Student: How can an antibody grip a surface that mixes greasy side chains and exposed backbone with long, charged lysines and arginines? The target is a receptor ligand binding region domain-containing protein from Rosaceae, possibly just one domain of it.

Target sequence: MAAAAAAVENTKIPVNVGVVVDLDAPSGKTYLSCIKMALQDFYASHAHFNTRLVLHTRNSNQTVVGAAAAALDLIKNVEVQAILGPETSMQASFVVNLGDEAHVPIVSFSASVPL

Starting antibody Fv: VH: DVQLQESGPSLVKPSQTLSLTCSVTGDSVEFQLNSWIRKFPGNRLEYMGYVDFTGEIDYNPSLKSRISITRDTSKNQYYLDLNSVTTEDTATYYCANRLALYWGQGTLVTVSA VL: DIVLTQSPATLSVTPGNSVSLSCRASQSVGNKLHWYQQKSHESPRLLIKAVSNPMSGIPSRFSGSGSGTDFTLSINSVETEDFGMYFCQQSRLLRLTFGGGTKLEIK

Co-folded model of the target and the binder:
């Protein structure tokens, strides 16, 4: 059976991505589930990619300080390539500043403006 | 705080299946990379494989058709099944997550007739 | 897969002296090289992440250096609590691999 040789043998390169949500709230759990579903759909049609996202979740604890501390930890200690979140515009304003300084893209759930 | 704890039999007979459970608190099996690692007598560590948040599985080729890693996200648990064990599978088994950032306490499994 | 080769296999040292432990990778791992300590009857403990970043609570006498394929864990002024096993681990690939370990023991 020739078909089994290629895809199962290859290990993938982890791409570290941070996620900042309120883990104790229904909204945070919903965002995580949506991220999971989106990535499941993506990988179903892109299984041949040699990279794989590894999510690093942190709790914002419903505060601006909590979100900022989480983002700093992800940038400094995990060295994530991007951060998804945070959930609120107030949290996002601080986290985006940290991301800009560190050259880490931030994709906030609370605000997005298309082109 | 994140805690992982292994559970299962400490003695398994040759040719049987070794089945272990990892119970996780303070972290989510659903959203993390969930792996098994074992340490042989003589202190060699072997990464056995993982199941990730999308359900992707990857196994160490040395364990190939003998290993199965599964999860139950509703119980926040994940599992190891190792088929057709021999005395060479005697080891301390650890569950670990987040690219081996957090480890369980380990459980010694002896394979002996 | 990426093979990690640790040397020496055993390192005997008198407390107070300094030592260096080597880890070599079969291919570049960038900075995705980590150091673990494991004492008897304990789980492995992450000491140094990403070559040179000590984890919280790790004594300052531990430091890491290197890049690419050659890495070193240094312990300045070894204390009796430092004896045990030391492993390197790579995360450049999702199928993690570990070095064979260095046993640090009292001379």
């Amino acid at each position: 059976m020739a078909a089994a040789a290629a895809a199962v043998e290859n290990t993938k390169i982890p791409v570290n991505v941070g996620v900042v949500v309120d883990l104790d709230a229904p909204s945070g759990k919903t965002y995580l589930s949506c991220i999971k579903m989106a990535l499941q759909d993506f990988y179903a049609s892109h299984a041949h990619f040699n990279t794989r996202l590894v999510l690093h979740t942190r709790n914002s604890n419903q505060t601006v300080v909590g979100a900022a501390a989480a983002a700093l930890d992800l940038i400094k200690n995990v060295e994530v390539q991007a951060i998804l979140g945070p959930e609120t515009s107030m949290q996002a304003s601080f986290v985006v500043n940290l991301g800009d300084e560190a050259h880490v893209p931030i994709v906030s759930f609370s605000a997005s403006v298309p082109l | 705080d994140v805690q992982l704890q292994e559970s299962g039999p400490s003695l398994v007979k040759p040719s049987q299946t070794l089945s272990l459970t990892c119970s996780v608190t303070g972290d989510s099996v659903e959203f993390q990379l969930n792996s098994w690692i074992r340490k042989f007598p003589g202190n060699r560590l072997e990464y056995m494989g993982y199941v990730d948040f999308t359900g992707e599985i990857d196994y160490n080729p040395s364990l190939k058709s003998r290993i199965s890693i599964t999860r139950d996200t509703s119980k926040n648990q994940y599992y190891l099944d190792l088929n057709s064990v021999t005395t060479e599978d005697t080891a301390t088994y650890y569950c670990a997550n987040r690219l081996a950032l957090y480890w369980g306490q380990g459980t010694l499994v002896t394979v002996s007739a | 897969d990426i093979v990690l080769t640790q040397s020496p296999a055993t390192l005997s040292v008198t407390p107070g002296n300094s030592v260096s432990l080597s880890c070599r990778a079969s291919q570049s791992v960038g900075n995705k090289l980590h150091w673990y300590q494991q004492k008897s009857h304990e789980s492995p403990r992450l000491l140094i992440k990403a070559v040179s970043n000590p984890m919280s609570g790790i004594p300052s006498r531990f430091s890491g250096s290197g890049s690419g394929t050659d890495f070193t864990l240094s312990i300045n002024s070894v204390e009796t609590e430092d004896f045990g096993m030391y492993f390197c681990q790579q995360s450049r690939l999702l199928r993690l691999t570990f070095g064979g370990g260095t046993k640090l023991e009292i001379k």

Tutor: It has to cover the nonpolar patches while giving partners to the polar groups it buries. All structures and binding effects here are computed predictions, not experimental findings. Numbering runs sequentially along each chain. Antibody residues carry VH or VL, and unlabelled residues are the target's. Each mutant is compared with the best so far, the working design.

Student: What does VH Phe53→His do in CDR-H2?

Tutor: It is predicted to diminish binding. The phenyl ring lies against Lys36 and Leu39 on a helix and Leu55 on a strand. Histidine keeps Leu55 and reaches Val54 but loses the helix contacts, probably because a smaller, more polar ring bridges that gap poorly.

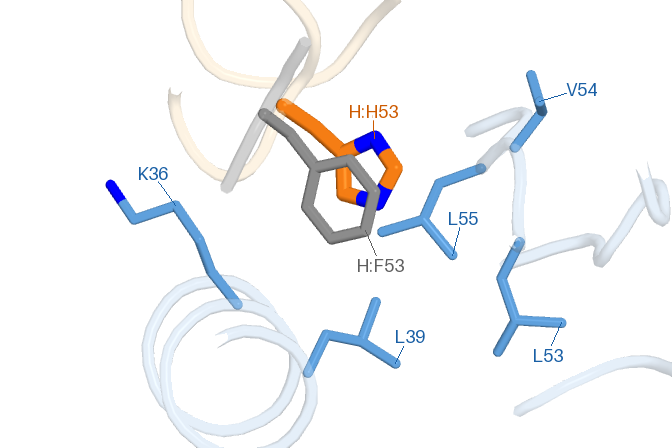
VH Phe53→His near Lys36, Leu39, Val54 and Leu55, with the old side chain gray, the new one orange and target residues blue. Here and below, any dashes link polar atoms that lie close in one sampled model; the discussion ignores those that don't recur across predictions.

Student: And VL Lys49→Phe, in the framework?

Tutor: This mutant is a far poorer predicted binder. The lysine only grazes Asn77 and Val78, and with phenylalanine the complex cannot be placed reliably. A rigid ring may not fit where a flexible chain does, but such light contacts don't explain so large a loss.

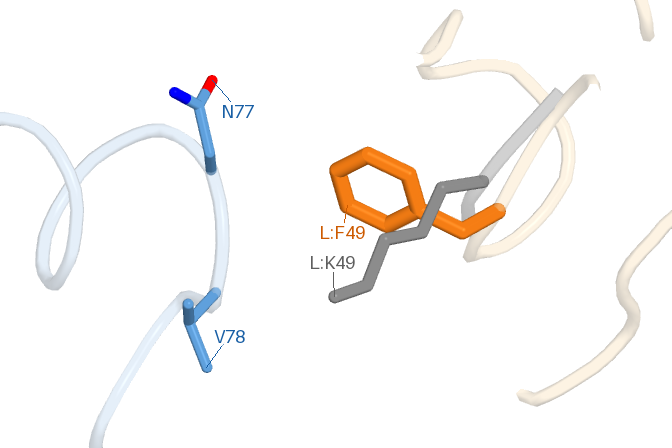
VL Lys49→Phe laid onto the earlier design's pose, beside Asn77 and Val78.

Student: What about VL Arg95→Asn in CDR-L3?

Tutor: That is expected to reduce affinity. Arginine hydrogen-bonds to the backbone of Glu9, while its own backbone bonds to Thr11. Asparagine loses these bonds and rests against Asn10. The pose shifts, and despite some new packing, the salt bridges from VH Glu30 to Lys36 and VH Asp52 to Arg52 break. Arginine's reach seems to help hold the antibody in position.

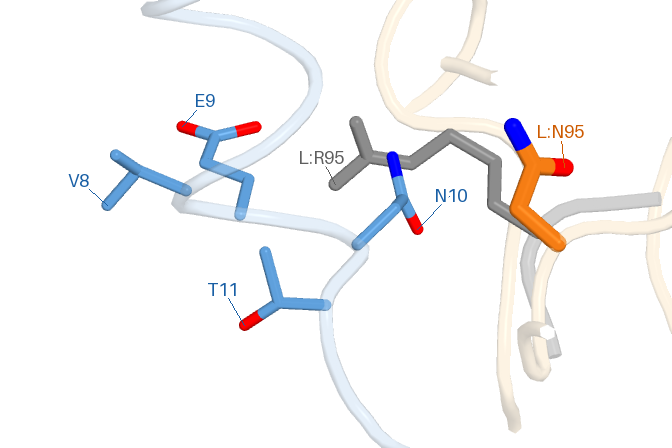
VL Arg95→Asn beside Val8, Glu9, Asn10 and Thr11.

Student: How does VL Ser91→Asp fare in the same loop?

Tutor: It is predicted to weaken binding. Either residue merely brushes Pro14, so the new charge finds no target partner. Elsewhere VL Lys49 settles against Asn77 and Val78, but VH Asp52 and VH Thr54 let go of Arg52, and VH Phe53 leaves Lys36. The harm appears to be indirect.

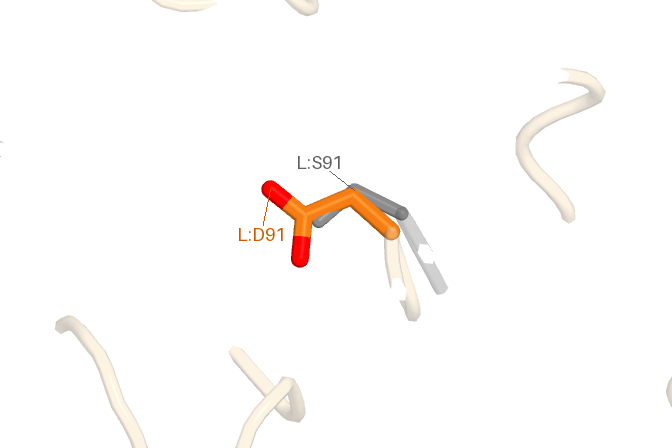
VL Ser91→Asp, with no target residue close enough to draw.

Student: What happens with VL Leu94→Met?

Tutor: The substitution is predicted to boost binding. Leucine touches Lys12, Pro14 and Arg52 and makes a backbone-to-backbone hydrogen bond with Lys12. Methionine keeps all that, adding contact with Ile13 and a bond from its backbone to Thr11. Its unbranched chain may let the loop sit closer. VH Gln32 and VH Ile57 also gain bonds to the target's backbone, although VH Asp52 and VH Thr54 lose theirs to Arg52. This becomes the working design.

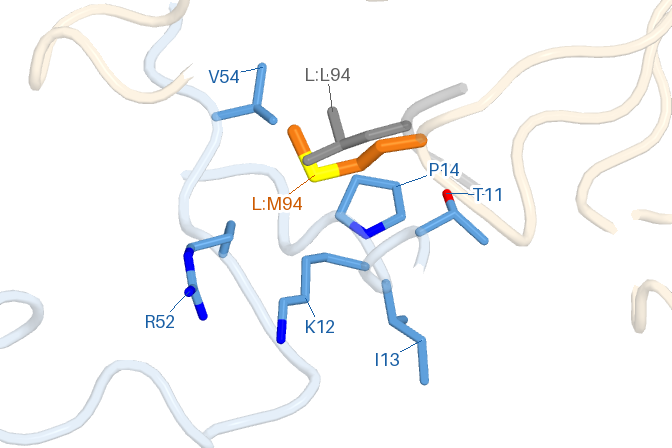
VL Leu94→Met among Thr11, Lys12, Ile13, Pro14, Arg52 and Val54.

Student: With that methionine in place, what does VH Arg98→Glu do in CDR-H3?

Tutor: It is expected to enhance affinity. Arginine rests on His56 but puts its positive charge near Arg58. Glutamate keeps the His56 contact, adds a hydrogen bond to it and forms a salt bridge with Arg58, so a likely repulsion becomes an attraction. VH Asp52 and VH Thr54 regain Arg52, while the recent VH Gln32 bond and the Ile13 contact of VL Met94 disappear. The working design now carries both substitutions.

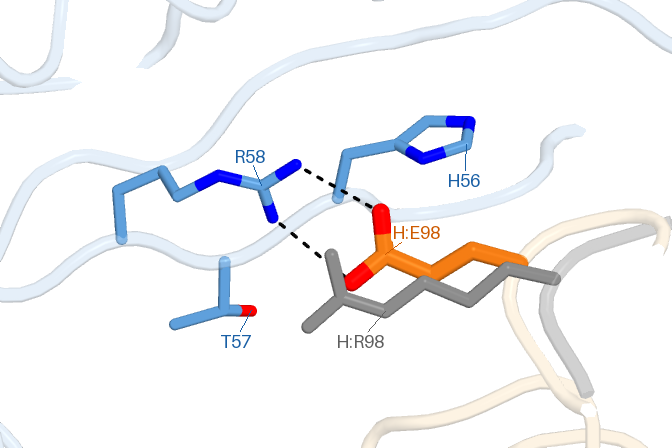
VH Arg98→Glu beside His56, Thr57 and Arg58.

Student: What about VH Leu33→Gly in CDR-H1?

Tutor: The result is a poorer predicted binder. Leucine covers Val54, whereas glycine has no side chain to do so. VH Glu98 picks up contact with that valine, but VH Glu30 and VH Phe31 lose packing against the helix at Lys36. Glycine may both leave a gap and loosen the loop.

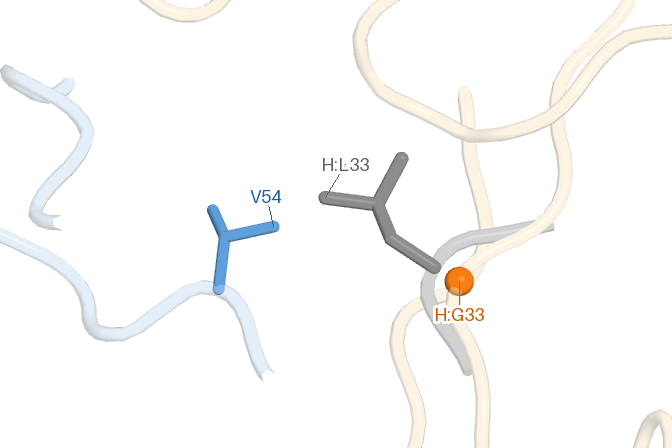
VH Leu33→Gly next to Val54.

Student: And VH Leu33→Ile?

Tutor: Predicted binding stays about the same, so leucine remains. Isoleucine covers Val54 too. Taken with the glycine mutant, this suggests that nonpolar bulk matters here more than the exact branching.

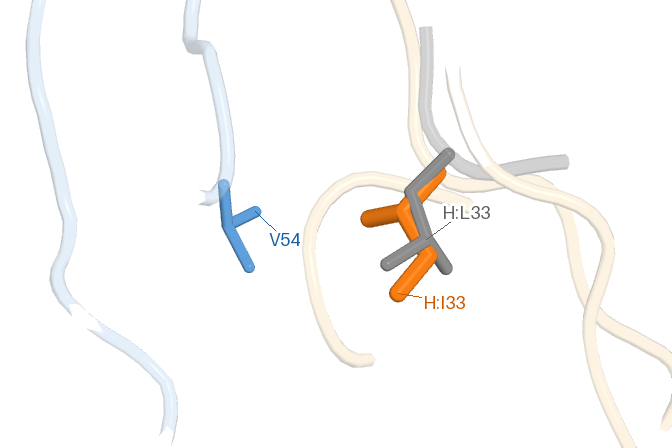
VH Leu33→Ile next to Val54.

Student: Back in CDR-L3, what comes of VL Arg92→Ile?

Tutor: Expected affinity hardly moves, and arginine stays. It leans on Ile13, whereas isoleucine only skims Ile13 and Pro14. VL Met94 regains contact with Ile13, which may compensate. The positive charge here seems dispensable.

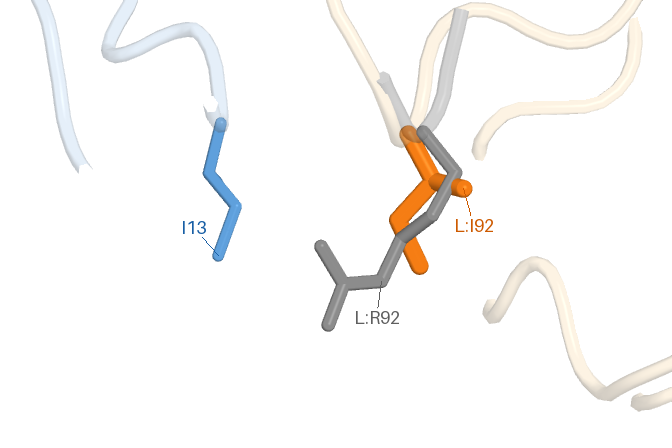
VL Arg92→Ile near Ile13.

Student: And its neighbour, VL Leu93→Asp?

Tutor: This is a comparable predicted binder and is not adopted. Both side chains touch Thr11. Since a charged residue serves as well as a greasy one, the position is probably partly exposed to water.

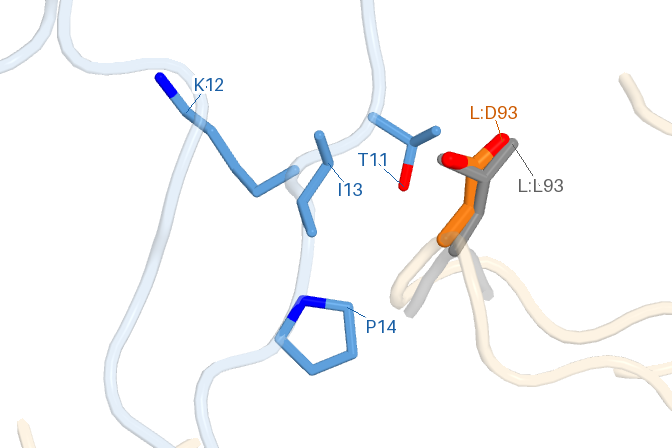
VL Leu93→Asp near Thr11, Lys12, Ile13 and Pro14.

Student: What does VH Phe53→Trp do?

Tutor: It leaves predicted binding essentially unchanged. Tryptophan keeps Lys36 and Leu55, trading Leu39 for Leu32 and Ile35, while the backbone of VH Thr54 loses its hydrogen bond to Gln40. Unlike histidine, it still spans helix and strand, which suggests that a large hydrophobic ring is what suits this spot. Phenylalanine is retained.

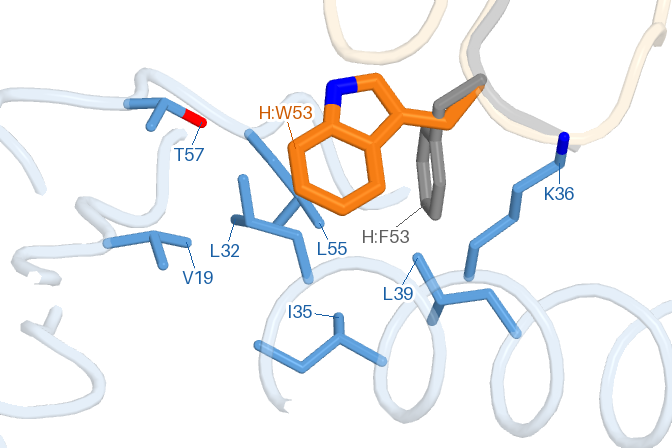
VH Phe53→Trp among Leu32, Ile35, Lys36, Leu39 and Leu55.

Student: How about VH Ile57→Phe, further along CDR-H2?

Tutor: No real change in affinity is expected, so isoleucine stays. In the working design it has no lasting target contact. Phenylalanine lies along Ala5, Ala6 and Ala7, with backbone bonds to Ala6 and Val8. VH Asp27 and VH Gln32 also bond to Thr57, though VH Thr54 loses its bond to Gln40. The target's N-terminal stretch may be too mobile to reward the extra contact.

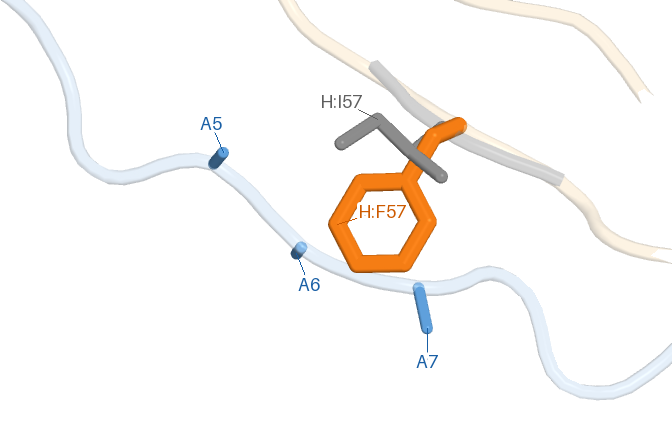
VH Ile57→Phe alongside Ala5, Ala6 and Ala7.

Student: What is the effect of VH Asp58→Gly?

Tutor: Predicted binding is much as before, and the substitution is left out. Aspartate scarcely reaches Thr11 and glycine makes no persistent contact, so there is little to lose. Elsewhere, new bonds from VH Phe31 and VH Gln32 to Thr57 may offset the lost packing of VH Glu30 against Lys36.

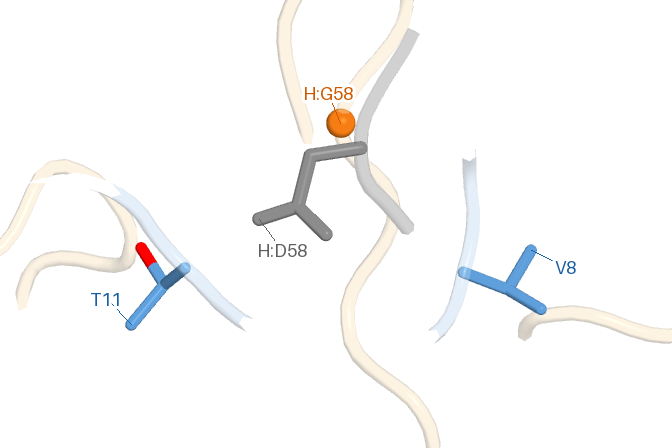
VH Asp58→Gly near Val8 and Thr11.

Student: And VH Thr54→Ile?

Tutor: It is predicted neither to strengthen nor to weaken binding appreciably. Threonine hydrogen-bonds to Arg52 and, through its backbone, to Gln40. Isoleucine gives up those bonds and nestles against Leu39, Gln40 and Tyr43, while VH Asp52 loses its salt bridge to Arg52. This looks like an even trade of polar bonds for nonpolar contact, and threonine is kept.

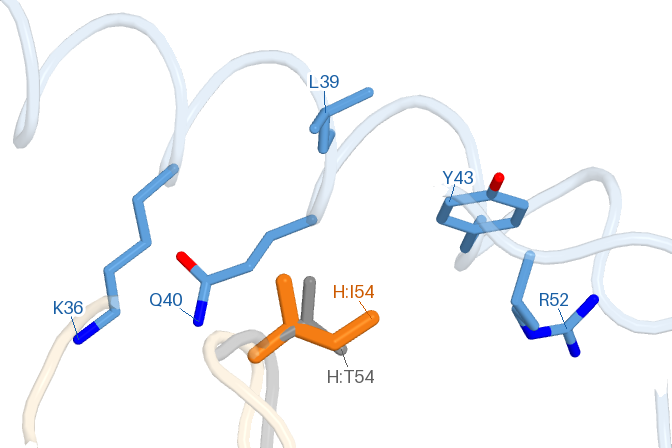
VH Thr54→Ile among Lys36, Leu39, Gln40, Tyr43 and Arg52.

Student: What does VH Tyr59→Leu do?

Tutor: Expected affinity is about level. Neither residue engages the target consistently, which fits the lack of effect, and tyrosine stays.

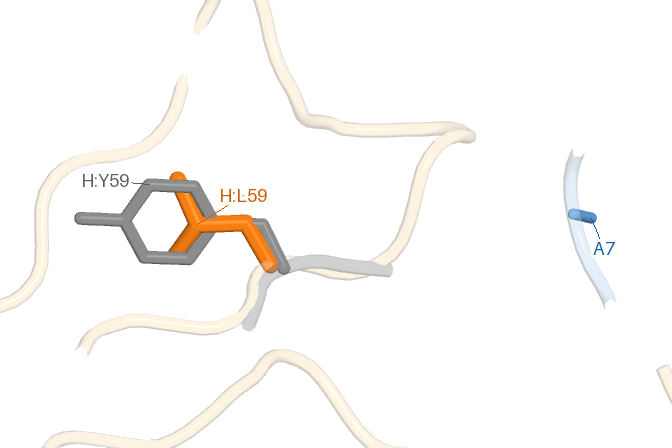
VH Tyr59→Leu near Ala7.

Student: Which design comes out best overall?

Tutor: The one carrying VL Leu94→Met and VH Arg98→Glu. It is a far better predicted binder than the starting antibody, and its interface is modelled with confidence.

Final sequences: VH: DVQLQESGPSLVKPSQTLSLTCSVTGDSVEFQLNSWIRKFPGNRLEYMGYVDFTGEIDYNPSLKSRISITRDTSKNQYYLDLNSVTTEDTATYYCANELALYWGQGTLVTVSA VL: DIVLTQSPATLSVTPGNSVSLSCRASQSVGNKLHWYQQKSHESPRLLIKAVSNPMSGIPSRFSGSGSGTDFTLSINSVETEDFGMYFCQQSRLMRLTFGGGTKLEIK

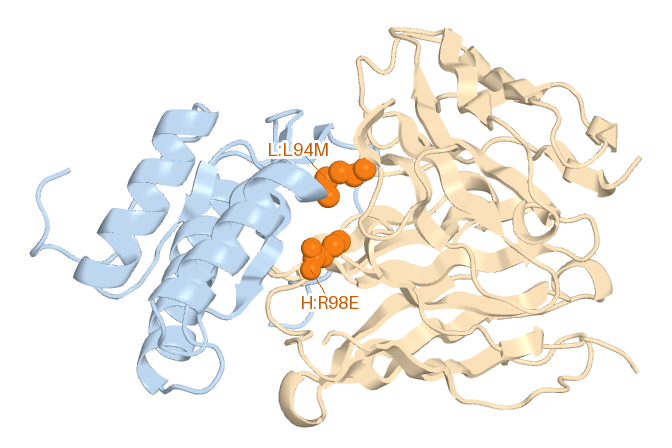
The whole final complex, with the target pale blue, the antibody pale orange and the side chains that differ from the start shown as orange spheres.

Student: So what does this target want from a binder?

Tutor: The predictions favor acidic side chains facing its positive charges: VH Glu98 at Arg58, VH Glu30 at Lys36, and VH Asp52 and VH Glu56 at Arg52. Only the first of these pairings is probed directly by a substitution. They also favor a large hydrophobic ring at VH 53, between the helix and Leu55, and leucine or isoleucine at VH 33, over Val54. In CDR-L3, a flexible methionine at VL 94 and a long arginine at VL 95 hold the stretch from Glu9 to Pro14, partly through backbone hydrogen bonds.

VH 54 accepts threonine or isoleucine, and VL 92, VL 93 and VH 57 to 59 tolerate the substitutions tried without a predicted gain. The predictions argue against a positive charge facing Arg58, a small polar ring at VH 53, glycine at VH 33, a short amide at VL 95, an unpartnered acid at VL 91 and, most strongly, phenylalanine at VL 49.